# Mutating a minibinder against an RES domain-containing protein

The target is an RES domain-containing protein from Alphaproteobacteria.

Target sequence: MSTINWYGQSGRHFLCELYELAWTEFNPVSAVYILSRVSTLLPNGGSQHTALYVGETESLVDRLNSGTVNHDGLKRALKAGATHVGIYRIDDPVQRVAIETDLRHSLDPICNRQSVPTLLGDLLTKA

Starting minibinder: MRQEIFVMKKGAITQEEMLEVAKEGVEENNDDLSKDDMKNPRLSTEPDPNDPEKVVYIFRFDD

Computed backbone of the complex, before any changes:
Amino acid sequence: MSTINWYGQSGRHFLCELYELAWTEFNPVSAVYILSRVSTLLPNGGSQHTALYVGETESLVDRLNSGTVNHDGLKRALKAGATHVGIYRIDDPVQRVAIETDLRHSLDPICNRQSVPTLLGDLLTKA
Amino acid sequence: MRQEIFVMKKGAITQEEMLEVAKEGVEENNDDLSKDDMKNPRLSTEPDPNDPEKVVYIFRFDD
Repeated sequence: MSTINWYGQSGRHFLCELYELAWTEFNPVSAVYILSRVSTLLPNGGSQHTALYVGETESLVDRLNSGTVNHDGLKRALKAGATHVGIYRIDDPVQRVAIETDLRHSLDPICNRQSVPTLLGDLLTKA
Repeated sequence: MRQEIFVMKKGAITQEEMLEVAKEGVEENNDDLSKDDMKNPRLSTEPDPNDPEKVVYIFRFDD
């Protein structure tokens, strides 16, 4: 079992369980989750972890394992190279939303930004 | 504010070297950032709770 700490805007540490997206079936538990790209191409060995999307859910299995792919943030994170998800279990919905917000503000993940079609966004940027 | 997490073997890198590796890794992942955009770059170190031969470096900066 791997773990990773993610750090909020408040300075709090959130110890997350780290799973590979491709091989994990999740339980129906409530959590904050962080989709990430993990790279092992560092010059001295080791790994670099980049947060791509932060979300929360009452049920991980419903959000991350459902056969229907209507989760736009997940689709964008996968296109951006997401390979892993960090899980911070928390049942209380008020605390769960607050922790998700704390992490999202600190990490500013590219896949949490407001959805604009990428093709249109690219054209506007090039103008 | 942004953060990047680096997990390394103990003794594989000095703290000064790790700071440079972290800056390069952030620049590679963020086309919109330059060295001048990374304000107050700082590194903290924690033991890896699952592997006593590894350390975790937390690179943070203000933008």

Every structure and binding outcome here comes from a prediction model, and none has been measured.

## P49E

The first candidate puts P49E into a binder loop, and it ranks about level with the starting design, which remains the baseline. The proline only grazes the target's T3, while the longer glutamate hydrogen-bonds to target H13. Elsewhere, binder I5 loses its side-chain contact with target H49, so the gain and the loss may cancel.

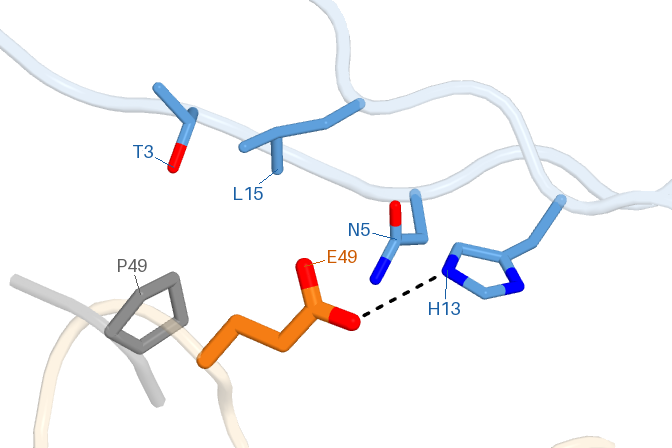
P49E near target T3, N5, H13 and L15, with the old side chain in gray, the new one in orange and target residues in blue. Throughout, dashed lines are the polar contacts of just the one model drawn; the text counts only contacts that most of the models share.

## F6K, E46D and R60L

This candidate makes F6K, E46D and R60L, in the binder's first, second and third strands respectively. Computed binding drops sharply. In the baseline, F6 rests against target L42 and Q48, E46 hydrogen-bonds to target Y7 and H13, and R60 just brushes that tyrosine. The model cannot place the mutant reliably, so its contacts are unknown. Trading an aromatic ring for a charge beside a leucine is a plausible cost, but the mutations cannot be judged separately.

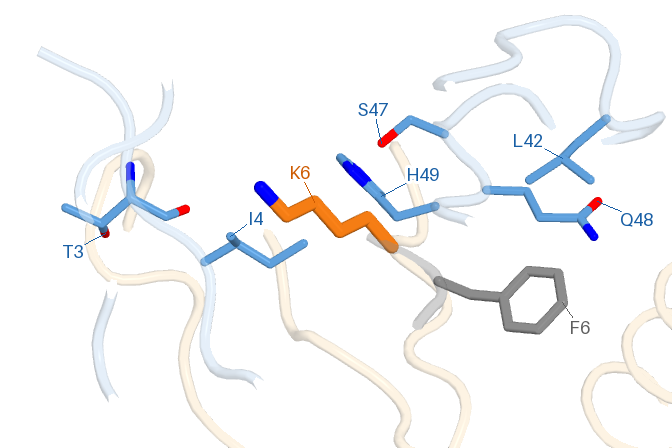
F6K, with the variant laid onto the baseline pose, beside target T3, I4, L42, S47, Q48 and H49.

## M1Q, I5E and F6Y

With M1Q at the binder's N-terminus and I5E and F6Y in its first strand, the design is less likely to bind, by the model. Binder I5 normally nestles among target I4, W6, Y7 and H49, and its backbone pairs with that of H49. A carboxylate would probably be hard to bury in such hydrophobic company. Still, the mutant's pose is uncertain, and changes to F6 or the lightly engaged M1 could also contribute.

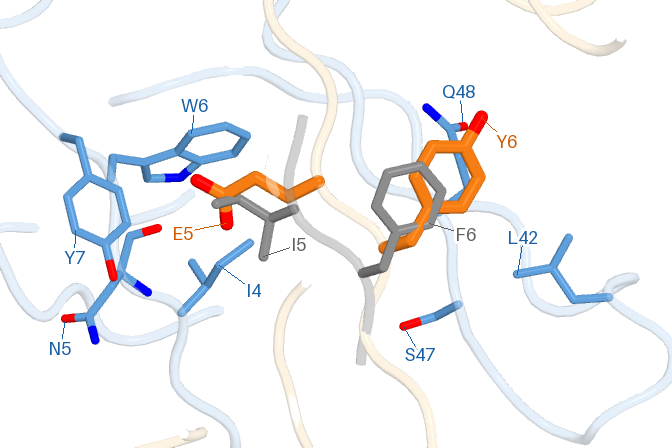
I5E and F6Y with target I4, N5, W6, Y7, L42, S47 and Q48.

## Q3D and A12D

Aspartates go into the first strand and the loop after it, as Q3D and A12D. The candidate ranks far worse. Binder Q3 had been lying against target Y7 and L107 while hydrogen-bonding to S106 and the Y7 backbone, and binder A12 made a backbone hydrogen bond to target N44. No dependable pose emerges to show what replaces these contacts. A short, charged side chain may sit poorly beside Y7 and L107, though either mutation could be responsible.

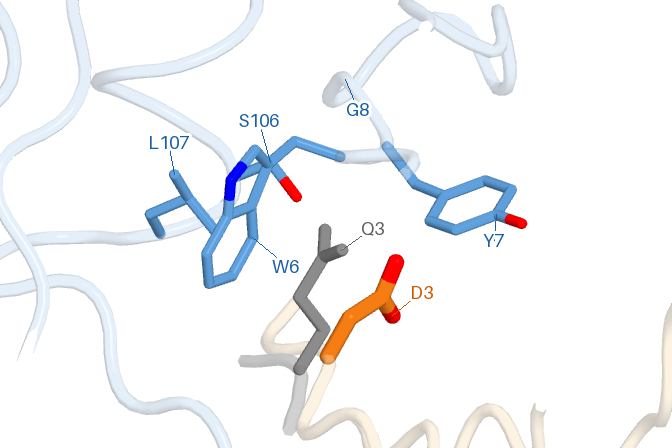
Q3D, with the variant laid onto the baseline pose, beside target W6, Y7, G8, S106 and L107.

## E4H and E46V

Two strand glutamates are replaced through E4H and E46V, and the modelled interaction gets weaker. Binder E4 hydrogen-bonds to target Q48 and T50 and also leans on T50. Histidine has a different reach and shape, while valine has no polar group to keep binder E46's bonds to target Y7 and H13. Either loss might matter, and the model offers no trustworthy pose to decide between them.

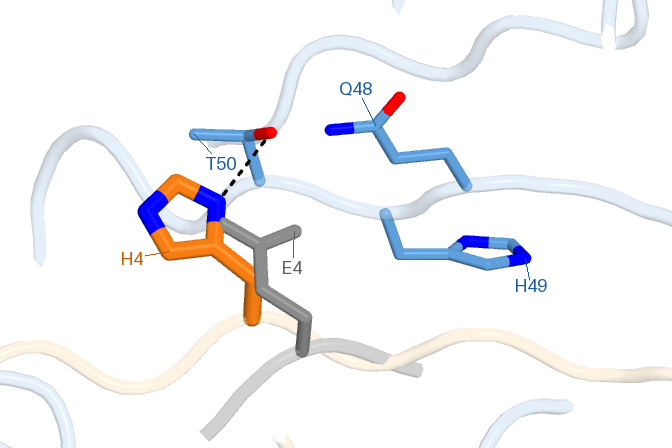
E4H beside target Q48, H49 and T50.

## M1Y

On its own, M1Y at the binder's N-terminus makes binding much less likely, by the model. The methionine has only a glancing contact with target H105 and S106, and the tyrosine version cannot be positioned with confidence. The baseline contacts do not explain so large a drop.

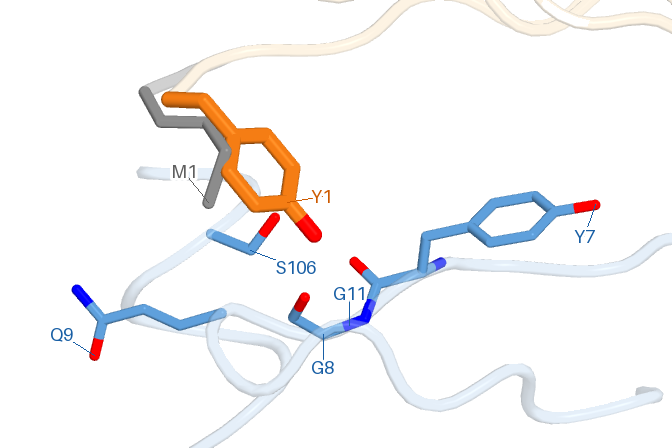
M1Y, with the variant laid onto the baseline pose, near target Y7, G8, Q9, G11 and S106.

## F6Y, A12G and E46Q

Here F6Y in the first strand joins A12G in the following loop and E46Q in the second strand. The ranking falls a long way. Tyrosine adds a hydroxyl to the ring that meets target L42, glycine could loosen the backbone that bonds to target N44, and glutamine removes a charge near target Y7 and H13. With no credible pose, these remain possibilities. F6Y has now appeared in two losing candidates, but never alone.

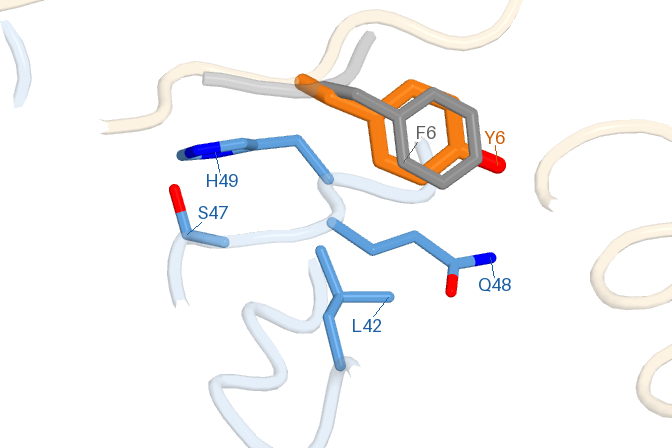
F6Y, with the variant laid onto the baseline pose, beside target L42, S47, Q48 and H49.

## E4Q, V21K and V26P

This candidate combines E4Q in the first strand with V21K and V26P in the binder's helix. Computed binding goes down. In the baseline, V21 makes a hydrophobic contact with target P43, and V26 only skims target Q48. Lysine brings a charge to the first spot, proline tends to disrupt helices, and glutamine neutralizes the binder side chain that bonds to target Q48 and T50. The pose is unresolved, and any of these could contribute.

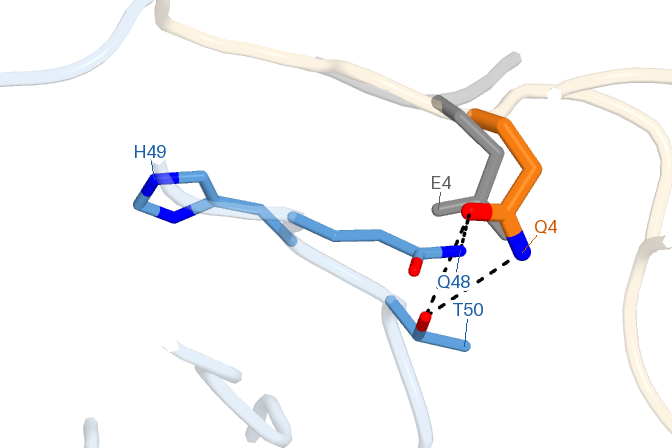
E4Q beside target Q48, H49 and T50.

## E4K

A single charge reversal in the first strand, E4K, ranks worse and leaves the starting design as the baseline. Glutamate can accept hydrogen bonds from target Q48 and T50, whereas lysine's ammonium group can only donate them. The mutant has no reliable pose, but this time the effect belongs to one position. Together with the histidine and glutamine candidates, it suggests that a carboxylate suits this site.

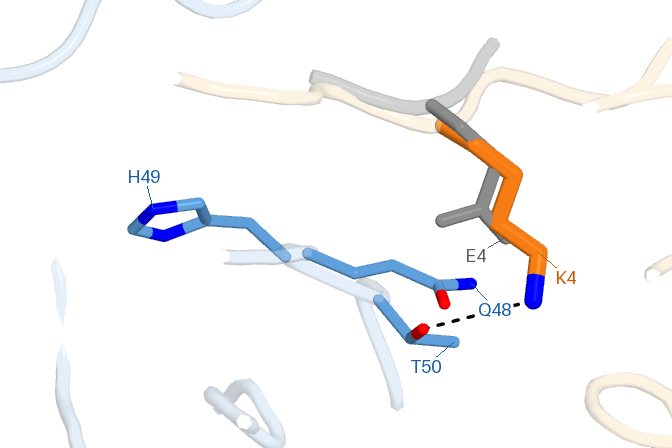
E4K beside target Q48, H49 and T50.

## Q3I

Q3I, also in the first strand, leaves computed binding essentially unchanged and is not kept. Isoleucine stays against target Y7 but gives up glutamine's hydrogen bonds and its contact with target L107. Binder M8 also loses contact with target N44. The glutamine's polar contacts therefore appear dispensable.

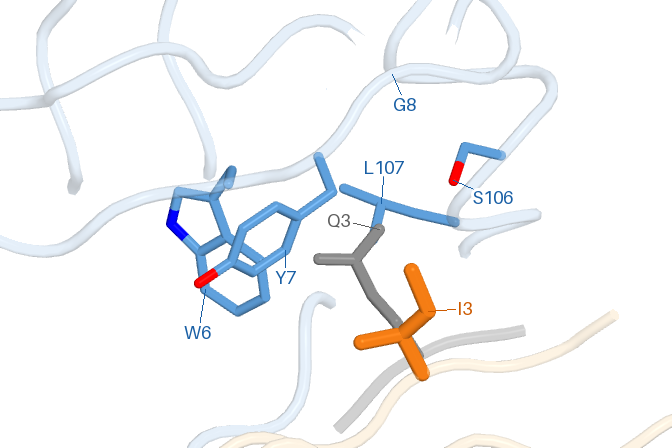
Q3I among target W6, Y7, G8, S106 and L107.

## E46R

Reversing a charge in the second strand with E46R strengthens the modelled interaction, and this candidate becomes the baseline. Glutamate's hydrogen bonds to target Y7 and H13 give way to arginine lying against Y7, a common arrangement for arginine and an aromatic ring.

The effects spread. Binder N50 gains a hydrogen bond to target N5, binder Q3 loses its hold on target Y7, and binder I5 parts from target I4. The benefit may come from this wider rearrangement as much as from the arginine's own contact.

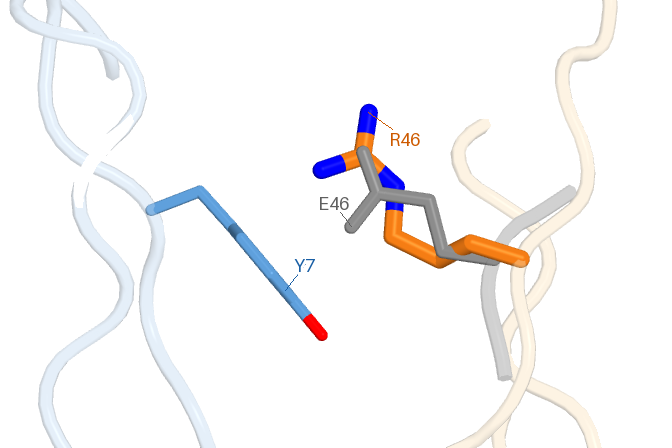
E46R beside target Y7, with the old binder laid onto the new pose.

## Q3S

On the new baseline, the first-strand mutation Q3S ranks about the same, so it is not carried forward. Glutamine had been resting on target L107, and the smaller serine only just reaches S106 and L107. Meanwhile, binder M8 picks up contact with target L42. A long side chain at binder position 3 again looks optional.

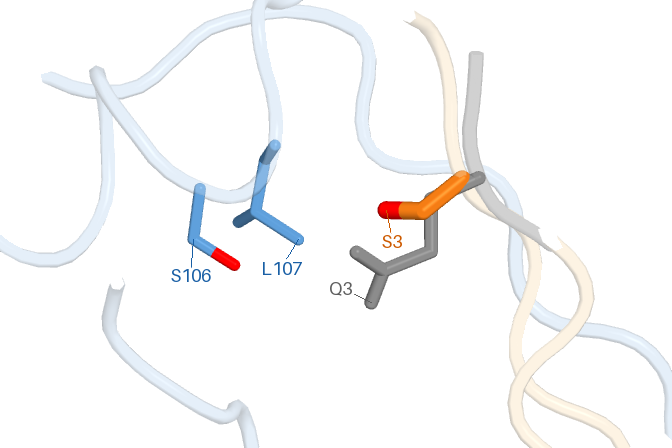
Q3S near target S106 and L107.

## Q3L, R46D and N50D

Next come Q3L in the first strand, R46D in the second and N50D in the loop beyond it. Computed binding goes up, and all three enter the baseline.

Leucine extends the glutamine's contact with target L107 to W6 and Y7, a good match for that hydrophobic patch. Binder D46 hydrogen-bonds to target Y7 in place of arginine's close contact. At binder position 50, asparagine's contacts with target N5 and L15 are exchanged for an aspartate that sits against target S2 and T3, hydrogen-bonding to both the backbone and side chain of T3.

Elsewhere, binder R2 meets target D108, binder I5 contacts target H49, and the backbone of binder G25 bonds to target Q48, although binder D63 loses a salt bridge to target R113. No single mutation can take the credit. Aspartate at 46 was also part of an earlier large drop, so it is evidently acceptable in at least some settings.

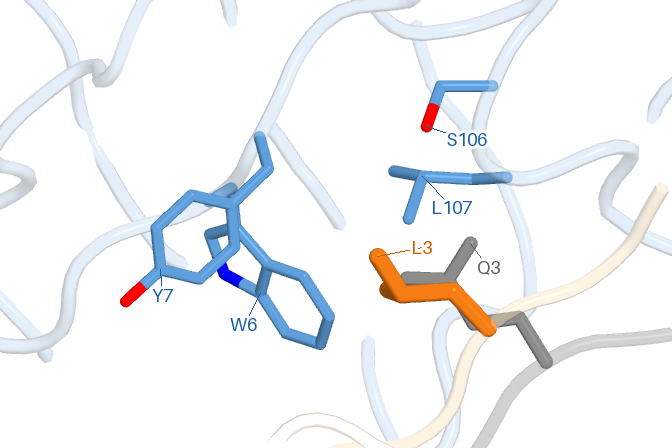
Q3L among target W6, Y7, S106 and L107.

## G25A

Adding a methyl group to the binder's helix with G25A makes no real difference to the ranking, and the baseline stands. Glycine's backbone hydrogen bond to target Q48 fades to a faint contact, and binder N30 loses its bond to target R37. Alanine generally favors helices, which might offset these losses.

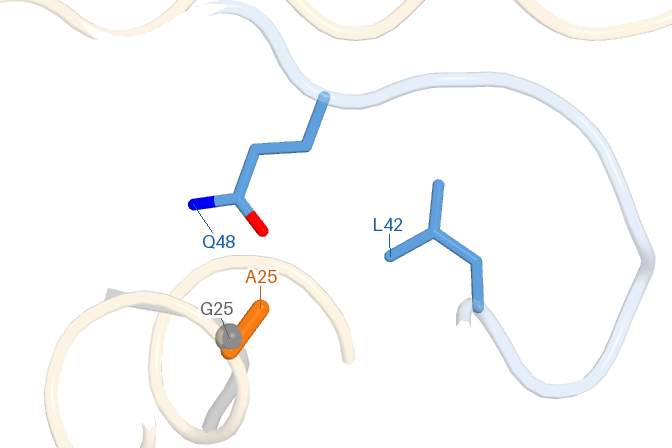
G25A near target L42 and Q48.

## N29D

Farther along the helix, N29D is about as likely to bind as the baseline, by the model, and is set aside. Aspartate keeps the backbone hydrogen bond to target R37 but drops asparagine's bond to target Q48. Binder E4 loses its bond to Q48 as well. Despite the nearby arginine, the new negative charge forms no salt bridge.

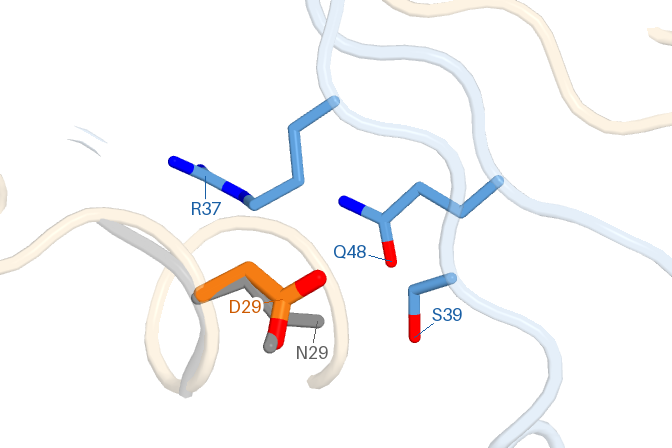
N29D near target R37, S39 and Q48.

## L3S and D63S

Serines replace a first-strand residue and the binder's C-terminal residue in L3S and D63S. The candidate ranks better, and both mutations are kept.

Binder position 3 gives up leucine's contacts with target W6, Y7 and L107. Instead, the serine's backbone and hydroxyl both hydrogen-bond to the backbone of target S106. At the other end, D63 had been close to the like-charged target D108, and neutral S63 only brushes it, which probably relieves repulsion. Binder D46 also settles against target Y7, and binder P49 against target I4. Serine at position 3 brought no gain in an earlier baseline, so this improvement may depend on D63S or on the other changes made since.

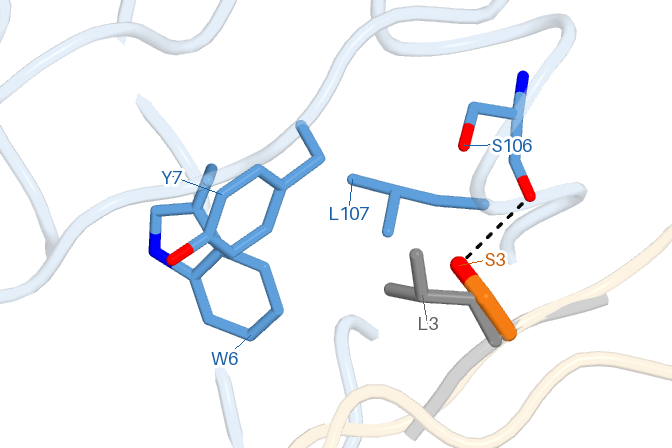
L3S near target W6, Y7, S106 and L107.

## The resulting design

This last candidate is the best overall. It ranks far better than the start, and its interface is predicted with confidence. The net mutations are Q3S, E46D, N50D and D63S.

Final sequence: MRSEIFVMKKGAITQEEMLEVAKEGVEENNDDLSKDDMKNPRLSTDPDPDDPEKVVYIFRFDS

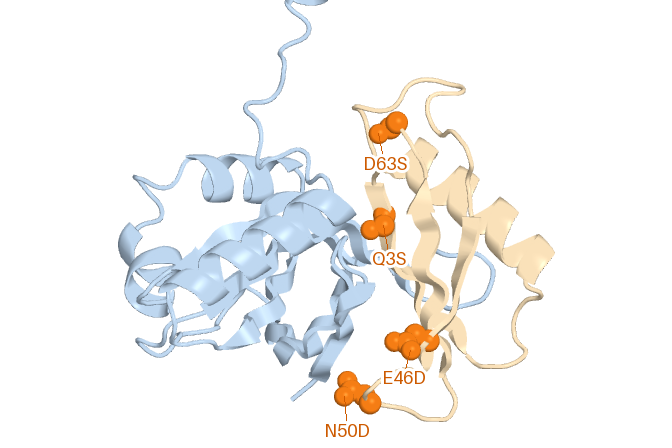
The whole final complex, with the target in pale blue, the binder in pale orange and side chains that differ from the start as orange spheres.

## What this target wants from a binder

The predictions favor a binder whose first strand pairs with the target backbone, with S3 bonding to target S106, I5 to target H49 and V7 to target S47. Along that strand, they favor glutamate at 4 for target Q48 and T50. They also support keeping hydrophobic I5 against target W6, Y7 and H49, and F6 against target L42, though neither was mutated alone.

Around this core, binder V21 and I58 supply nonpolar contacts to target P43 and Y7, and the loop at binder A12 holds target N44. Binder position 46 can engage target Y7 through either an acid or an arginine. The best design pairs D46 with an aspartate at 50 for target T3 and a neutral residue at 63 near target D108. Position 3 accepts several uncharged side chains.

The clearest things to avoid, by the model, are lysine at binder position 4 and tyrosine at position 1. Charges at 3, 5, 6, 12 or 21 and a proline in the helix also look risky, but that evidence comes only from combined mutations.